Tuning a nanobody against an NAD(P)-binding domain protein

The target is an NAD(P)-binding domain-containing protein from Paraburkholderia fynbosensis, and the sequence used here may be just one domain of it. The site is a largely hydrophobic surface made of beta strands and the helices and loops around them.

Target sequence: MKIGIIGAGNIGRVLALRWVEHGHEVLIGNSRGPDTLADVARETGAKPADLADVVRGAAVIVVTIPEKKVLDLPAGLFDDVPETTVV

The binder is a nanobody (VHH), which starts as: QVQLQESGGGLVQAGGSLRLSCAASEHSDSLQTFGWFRQAPGKEREFVAAIITVLGRTYYADSVKGRFTISRDNAKRTQYLQMSSLKPEDTAVYYCAAASFILFGAPPEFYFYWGQGTQVTVSS

Here is the predicted structure of the unmutated complex.
């Protein structure tokens, strides 16, 4: 399945590695942009992406950044996330 | 460590209502996604509802949309599932679940904390 991870700290990297190893397509992003994630991509096999692309079309979205930083994410970032069942 | 405890299950007639509660321990302040799942005999555990309190977002399976409502009282560390217009096919063991990440649309494998389950039986 396609998994989007927001946050490329230690937790985000561990999850990305695990899910890539299990055969999932993993996109990963942070607030600084995909150019800052070359080392993470090499270490995990996850694909760096802008936050909008991380969210777009993902079957599962996982946010690993601290709660107070969640409020700093771009307004409307999650507007495309379906209100319906995604299971 | 995080502990989740369901209550409020029981026997109810079709068309009736029931409210489930799930209390979380004091170590649960880091939890960000709270969900309900259910499992009928011989079937896989399926998603029912989830709430992401920091975003004010709720999600429902299509089979329960319009009939079930998830909510959370953060001060009491308790999430609720209000079930209305119950049908015999809603009969299952209901599990509360939680994760320390924000999860959208996640299957059960992405939730790390689980209650022991409470039985809901809907008679016709």
């Amino acid at each position: 399945m396609k998994i989007g991870i927001i946050g490329a700290g230690n937790i985000g990297r561990v999850l990305a590695l695990r899910w890539v190893e299990h055969g999932h397509e993993v996109l990963i992003g942070n607030s600084r942009g995909p150019d800052t994630l070359a080392d993470v991509a090499r270490e995990t096999g996850a694909k760096p992406a802008d936050l909008a692309d991380v969210v777009r079309g993902a079957a599962v979205i996982v946010v690993t950044i601290p709660e107070k930083k969640v409020l700093d994410l771009p307004a409307g970032l999650f507007d495309d996330v379906p209100e319906t069942t995604v299971v | 460590q995080v502990q989740l405890q369901e209550s409020g299950g029981g026997l109810v007639q079709a068309g009736g209502s029931l409210r489930l509660s799930c209390a979380a321990s004091e170590h649960s302040d880091s939890l960000q996604t709270f969900g309900w799942f259910r499992q009928a005999p011989g079937k896989e555990r399926e998603f029912v509802a989830a709430i992401i309190t920091v975003l004010g977002r709720t999600y429902y399976a299509d089979s329960v949309k319009g009939r079930f409502t998830i909510s959370r009282d953060n001060a009491k560390r308790t999430q609720y599932l209000q079930m209305s217009s119950l049908k015999p096919e809603d009969t299952a063991v209901y599990y509360c679940a939680a994760a320390s990440f924000i999860l959208f649309g996640a299957p059960p494998e992405f939730y790390f904390y689980w209650g022991q389950g409470t039985q809901v039986t809907v008679s016709s």

Numbering is sequential along each chain and follows no antibody scheme. The structures are predictions and every outcome is inferred from them, so nothing here has been measured.

At the start, the binder's CDR3 lies along a target strand, with I102 and F104 making backbone hydrogen bonds to target V63 and I61. Binder F101 and F110 reach nearby hydrophobic residues, while CDR2 meets target E67 and the loop from F78 to T85. Each round changes the best design so far and is compared with it.

Round 1 is F104W/F110I, both in CDR3. F104 rests against target I61, F78 and V81, and F110 against target I3, W19 and V60. The pair ranks lower and is dropped. The model no longer places the binder with confidence. Tryptophan may be too bulky or isoleucine may cover too little, but the two effects cannot be separated.

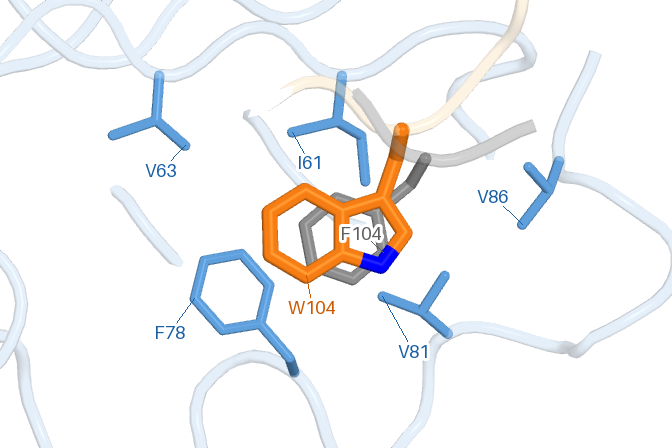
F104W beside target I61, V63, F78, V81 and V86, with the old side chain gray, the new one orange and target residues blue. These views use one predicted model apiece and draw its polar contacts as dashes; a bond that most other predictions lack is treated as absent in the text.

Round 2, F104M/F110W, replaces the same phenylalanines on the same hydrophobic patches. Predicted binding is weaker, so the starting design stays. No reliable pose emerges. Both replacements are hydrophobic, which suggests that shape also matters at one or both positions.

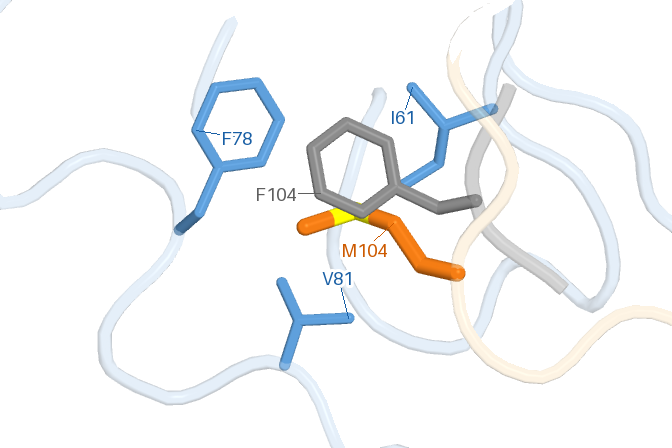
F104M with target I61, F78 and V81.

Round 3 tries T33S in CDR1, where the threonine has no consistent contact with the target. The ranking is about the same, and the change is not kept. Serine makes no steady contact either, so the missing methyl group probably matters little to the interface.

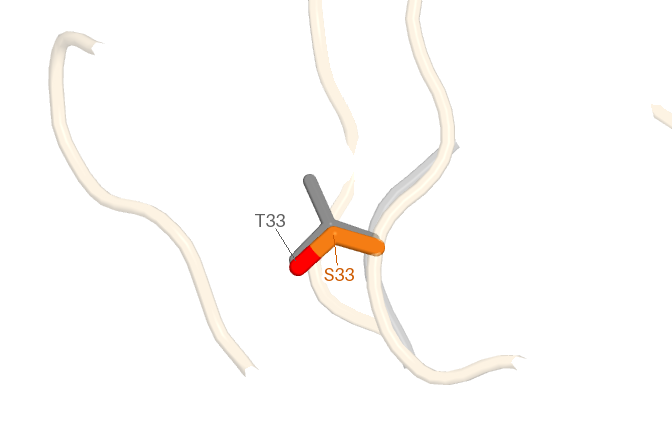
T33S, with no target residue near enough to draw.

Round 4 combines Q32N/Y59I. Q32 in CDR1 grazes target I65 and E67, and Y59 in CDR2 lies against target E83. The result ranks about level, and neither change carries forward. N32 still grazes E67 and I59 still meets E83, so that contact does not seem to need a ring. Binder L103 also loses its packing against target V62, at no evident cost.

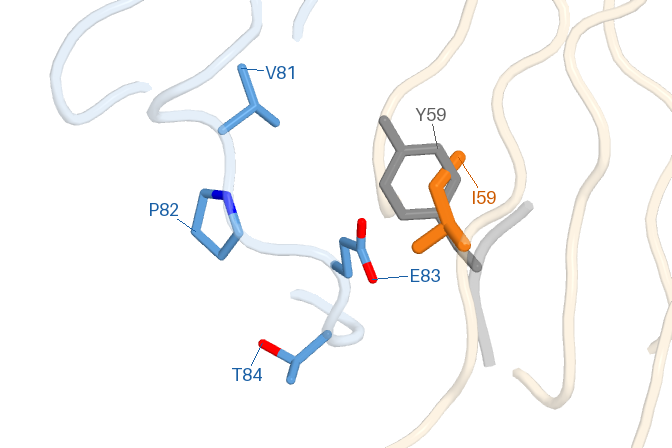
Y59I next to target V81, P82, E83 and T84.

Round 5 is Y59W alone, enlarging the ring that lies on target E83. Predicted binding is essentially unchanged, and tyrosine stays. Tryptophan keeps the E83 contact and adds a hydrogen bond to the backbone of target P82. Such a bond may only replace one to water, for little net gain.

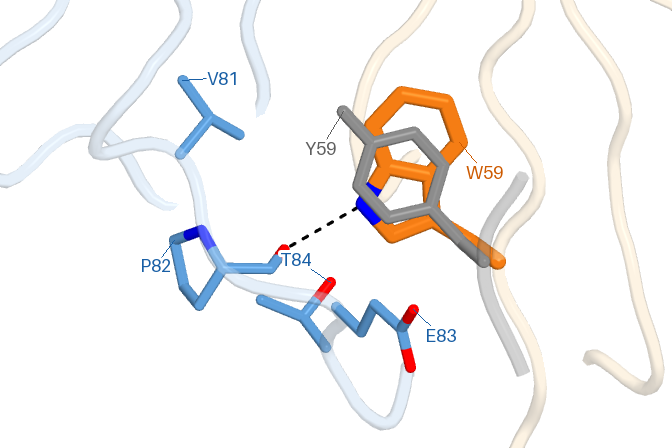
Y59W next to target V81, P82, E83 and T84.

In round 6, F110L replaces the ring that covers target I3, W19 and V60. It ranks about the same and is set aside. Leucine holds on to W19 only. Elsewhere, binder F101 loses target L15 and binder R57 gains packing against target F78. Position 110 apparently tolerates a smaller hydrophobic side chain.

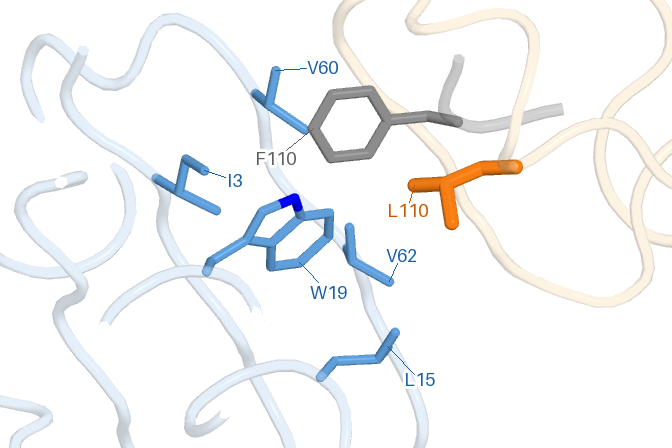
F110L among target I3, L15, W19, V60 and V62.

Round 7 makes F101H/F104Y in CDR3. F101 touches target I11, L15 and V62, while F104 sits among target I61, F78 and V81. By the model, this variant is less likely to bind, and it is discarded. It has no dependable pose. Both changes bring polar atoms to greasy surfaces, where burying them could be costly, though neither can be blamed individually.

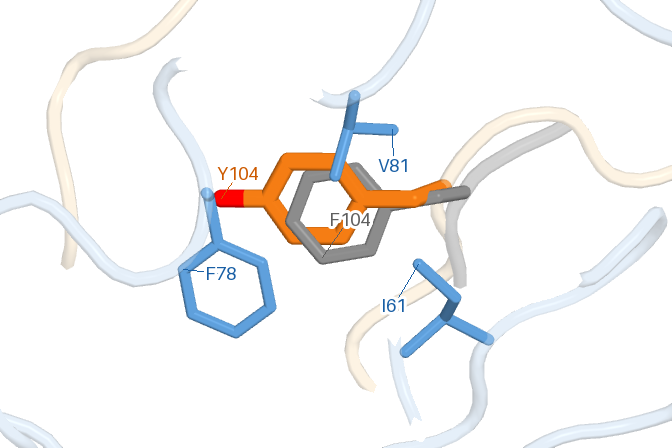
F104Y with target I61, F78 and V81.

Round 8, L103G, removes the CDR3 side chain that leans on target V62. The design ranks worse, so leucine stays. The model cannot settle on a bound arrangement. Since the V62 contact disappears harmlessly in round 4, the likelier cause is that glycine loosens the backbone between the two residues that pair with the target strand.

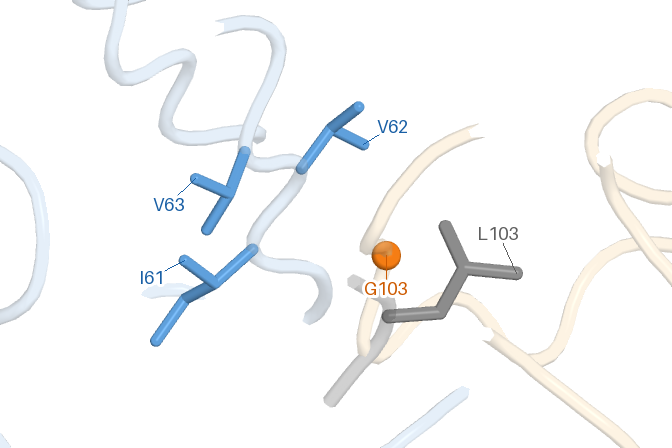
L103G opposite target I61, V62 and V63.

Round 9 returns to the tyrosine on target E83 with Y59H. The ranking hardly moves, and the change is left behind. Histidine lies against E83 and hydrogen bonds to its backbone. Binder Y60 also gains a backbone bond to E83, and binder D62 meets target T84. Again, extra contacts along this loop bring no predicted benefit.

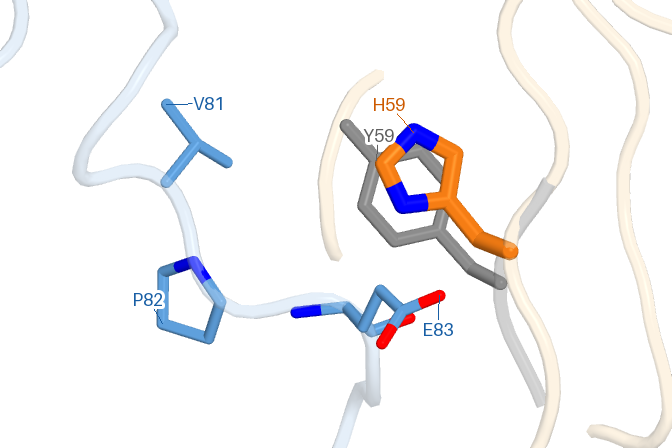
Y59H beside target V81, P82 and E83.

Round 10 is V54I/I102W. V54 in CDR2 touches target E67, and the I102 side chain touches target V63 and V70. Predicted binding is similar, so the starting design remains the best design so far. I54 keeps E67, while W102 keeps the backbone bond and both packing partners and also reaches target F78. Binder A106 and F112 pick up target V60 and L15, respectively. There seems to be room for bulk here, but no reward for it.

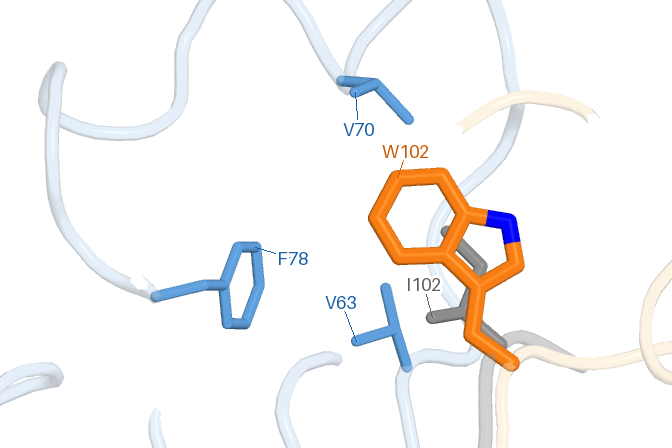
I102W with target V63, V70 and F78.

Round 11 brings T53P/F101Y. T53 in CDR2 has no stable target contact, and F101 lies on target I11, L15 and V62. The pair ranks higher and becomes the best design so far. Y101 keeps L15 and V62 and trades I11 for target T64, while binder R57 gains packing on target F78. P53 makes no steady contact. Proline might stiffen CDR2, or tyrosine might suit the polar T64, and this round alone cannot tell which matters.

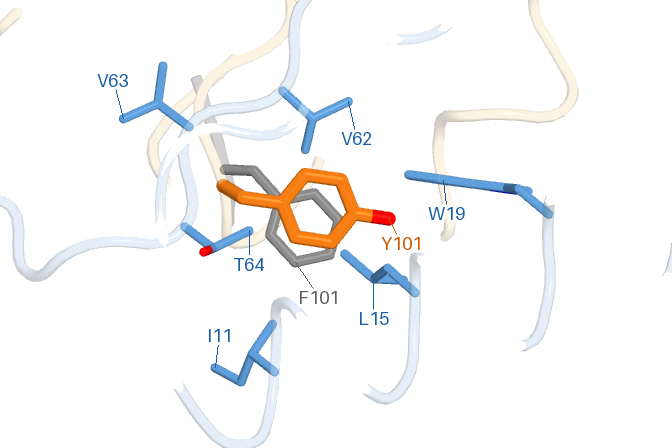
F101Y among target I11, L15, W19, V62, V63 and T64.

Round 12, Y101F, keeps P53 and takes the hydroxyl off the ring that touches target L15, V62 and T64. It ranks about the same, so T53P/F101Y is still carried forward. Phenylalanine goes back to target I11, L15 and V62. With the two rings nearly interchangeable, the previous gain probably comes from P53, perhaps through the shape of its loop.

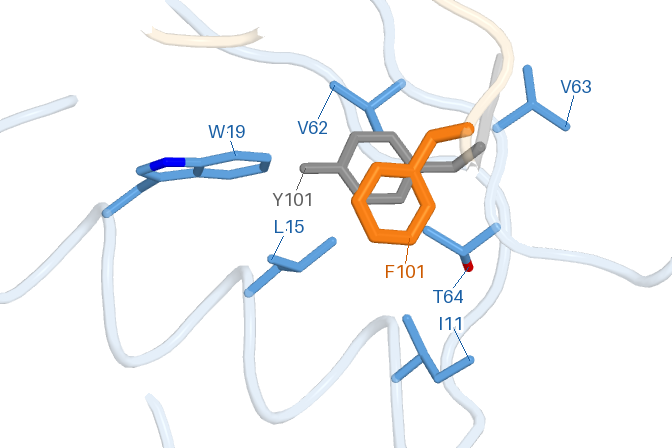
Y101F among target I11, L15, W19, V62, V63 and T64.

Round 13 tests V54D, at a valine that now rests against target E67 and L71. Predicted binding is weaker, and valine is retained. The aspartate puts a negative charge close to that of E67. Repulsion is the likely reason, possibly along with the loss of nonpolar packing, which fits the tolerance for uncharged isoleucine in round 10.

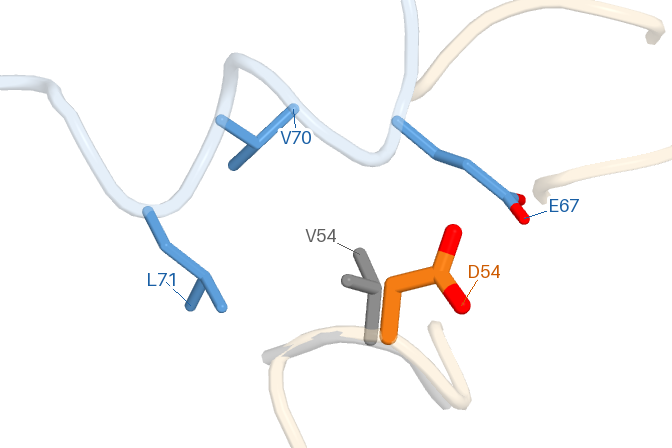
V54D facing target E67, V70 and L71.

Round 14 is Y59V/I102L. Y59 currently touches target P82 and E83, and I102 touches target V63 and V70. The variant is about as likely to bind, by the model, and is not adopted. V59 keeps E83 and L102 reproduces the isoleucine's contacts, backbone bond included, although binder R57 stops packing on target F78. Both changed positions appear permissive.

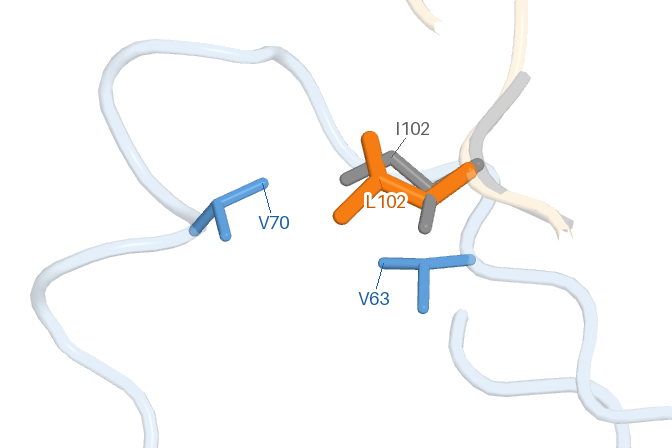
I102L against target V63 and V70.

Round 15 makes the single change F104Q, at the ring set among target I61, F78 and V81. It ranks lower and is rejected. The binder can no longer be confidently placed, and this time position 104 alone is responsible. A polar amide is presumably a poor substitute for a ring in this hydrophobic pocket. Losing F104 may therefore also account for rounds 1, 2 and 7, though each included another change.

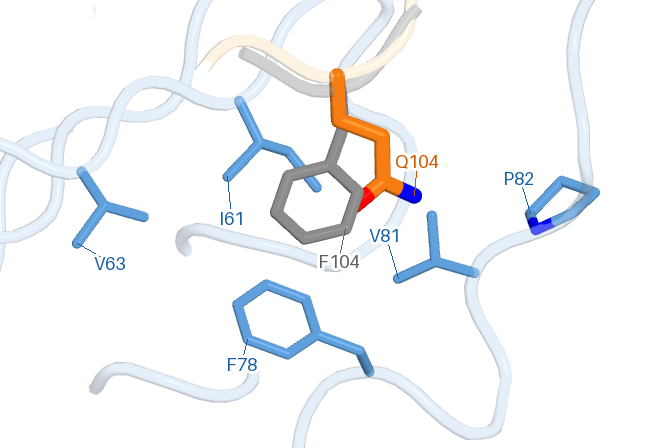
F104Q with target I61, V63, F78, V81 and P82.

Round 16 pairs L103I/G105H in CDR3. L103 leans on target V62, and G105 only brushes target A59, V60 and V87. There is no clear shift in rank, and neither is kept. I103 makes only light contact with target V60, I61 and V62. H105 packs against target V81, P82 and T85 and hydrogen bonds to the P82 backbone. A gain may be offsetting a loss, or both changes may be neutral.

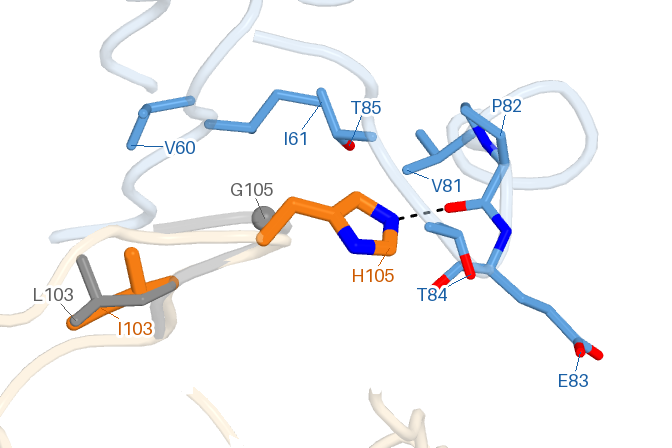
G105H and L103I with target V60, I61, V81, P82, E83, T84 and T85.

Round 17 is P107I, at a CDR3 proline that skims target M1, V60 and V87. Predicted binding is stronger, and the change joins T53P/F101Y in the best design so far. Isoleucine packs against M1, while binder L103 loses its contact with target V62. The branched side chain probably fits this nonpolar patch better, although freeing the backbone from proline could also contribute.

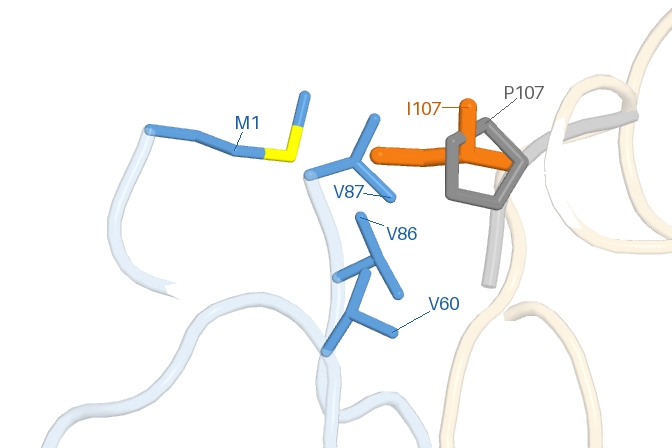
P107I near target M1, V60, V86 and V87.

Round 18 tries I102L alone on this new background, where the isoleucine still touches target V63 and V70. The two designs rank about equally, so isoleucine stays. Leucine keeps both contacts and the backbone bond to V63, much as in round 14.

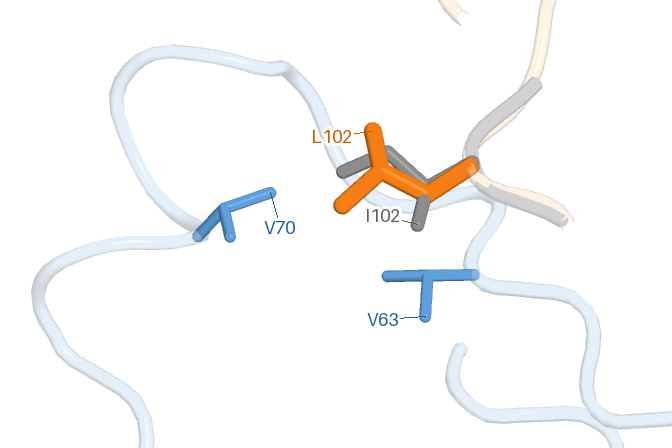
I102L beside target V63 and V70.

Round 19, I102V, shortens that same side chain on target V63 and V70 by one carbon. It ranks better and is kept. Valine retains the backbone bond and packing with V63 but gives up V70. Binder V54 now meets V70, and binder Q32 packs on target E67. A small, strand-favoring residue may let the neighboring loops settle closer. That is tentative, since tryptophan is tolerated here in round 10 and size alone cannot explain the pattern.

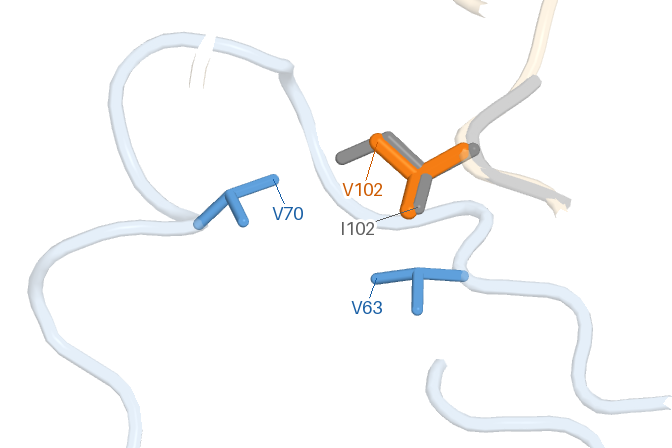
I102V beside target V63 and V70.

The best design overall carries T53P/F101Y/I102V/P107I. It ranks far higher than the start, and its interface is predicted with confidence.

Final sequence: QVQLQESGGGLVQAGGSLRLSCAASEHSDSLQTFGWFRQAPGKEREFVAAIIPVLGRTYYADSVKGRFTISRDNAKRTQYLQMSSLKPEDTAVYYCAAASYVLFGAIPEFYFYWGQGTQVTVSS

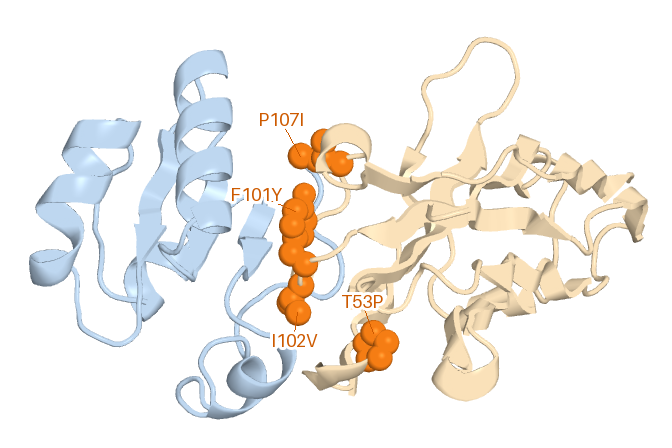
The final complex, with the target pale blue, the binder pale orange and side chains that differ from the start as orange spheres.

For this target, the predictions favor a CDR3 that pairs its backbone with target I61 and V63 and covers the surrounding surface with hydrophobic side chains. The clearest preference is phenylalanine at binder position 104, against target I61, F78 and V81, since every variant lacking it ranks lower. Valine does best at 102, and either phenylalanine or tyrosine serves at 101. Isoleucine at 107 covers target M1 and V60, and position 110 accepts phenylalanine or leucine against target W19.

In CDR2, the predictions appear to favor proline at 53, despite its lack of steady contact, along with an uncharged, nonpolar residue at 54. Binder L55, R57 and Y60 also contact the target but are never varied. Position 59 accepts many side chains, and extra hydrogen bonds there earn nothing. By the model, the things to avoid are a polar residue at 104, glycine at 103 and a negative charge at 54, next to target E67.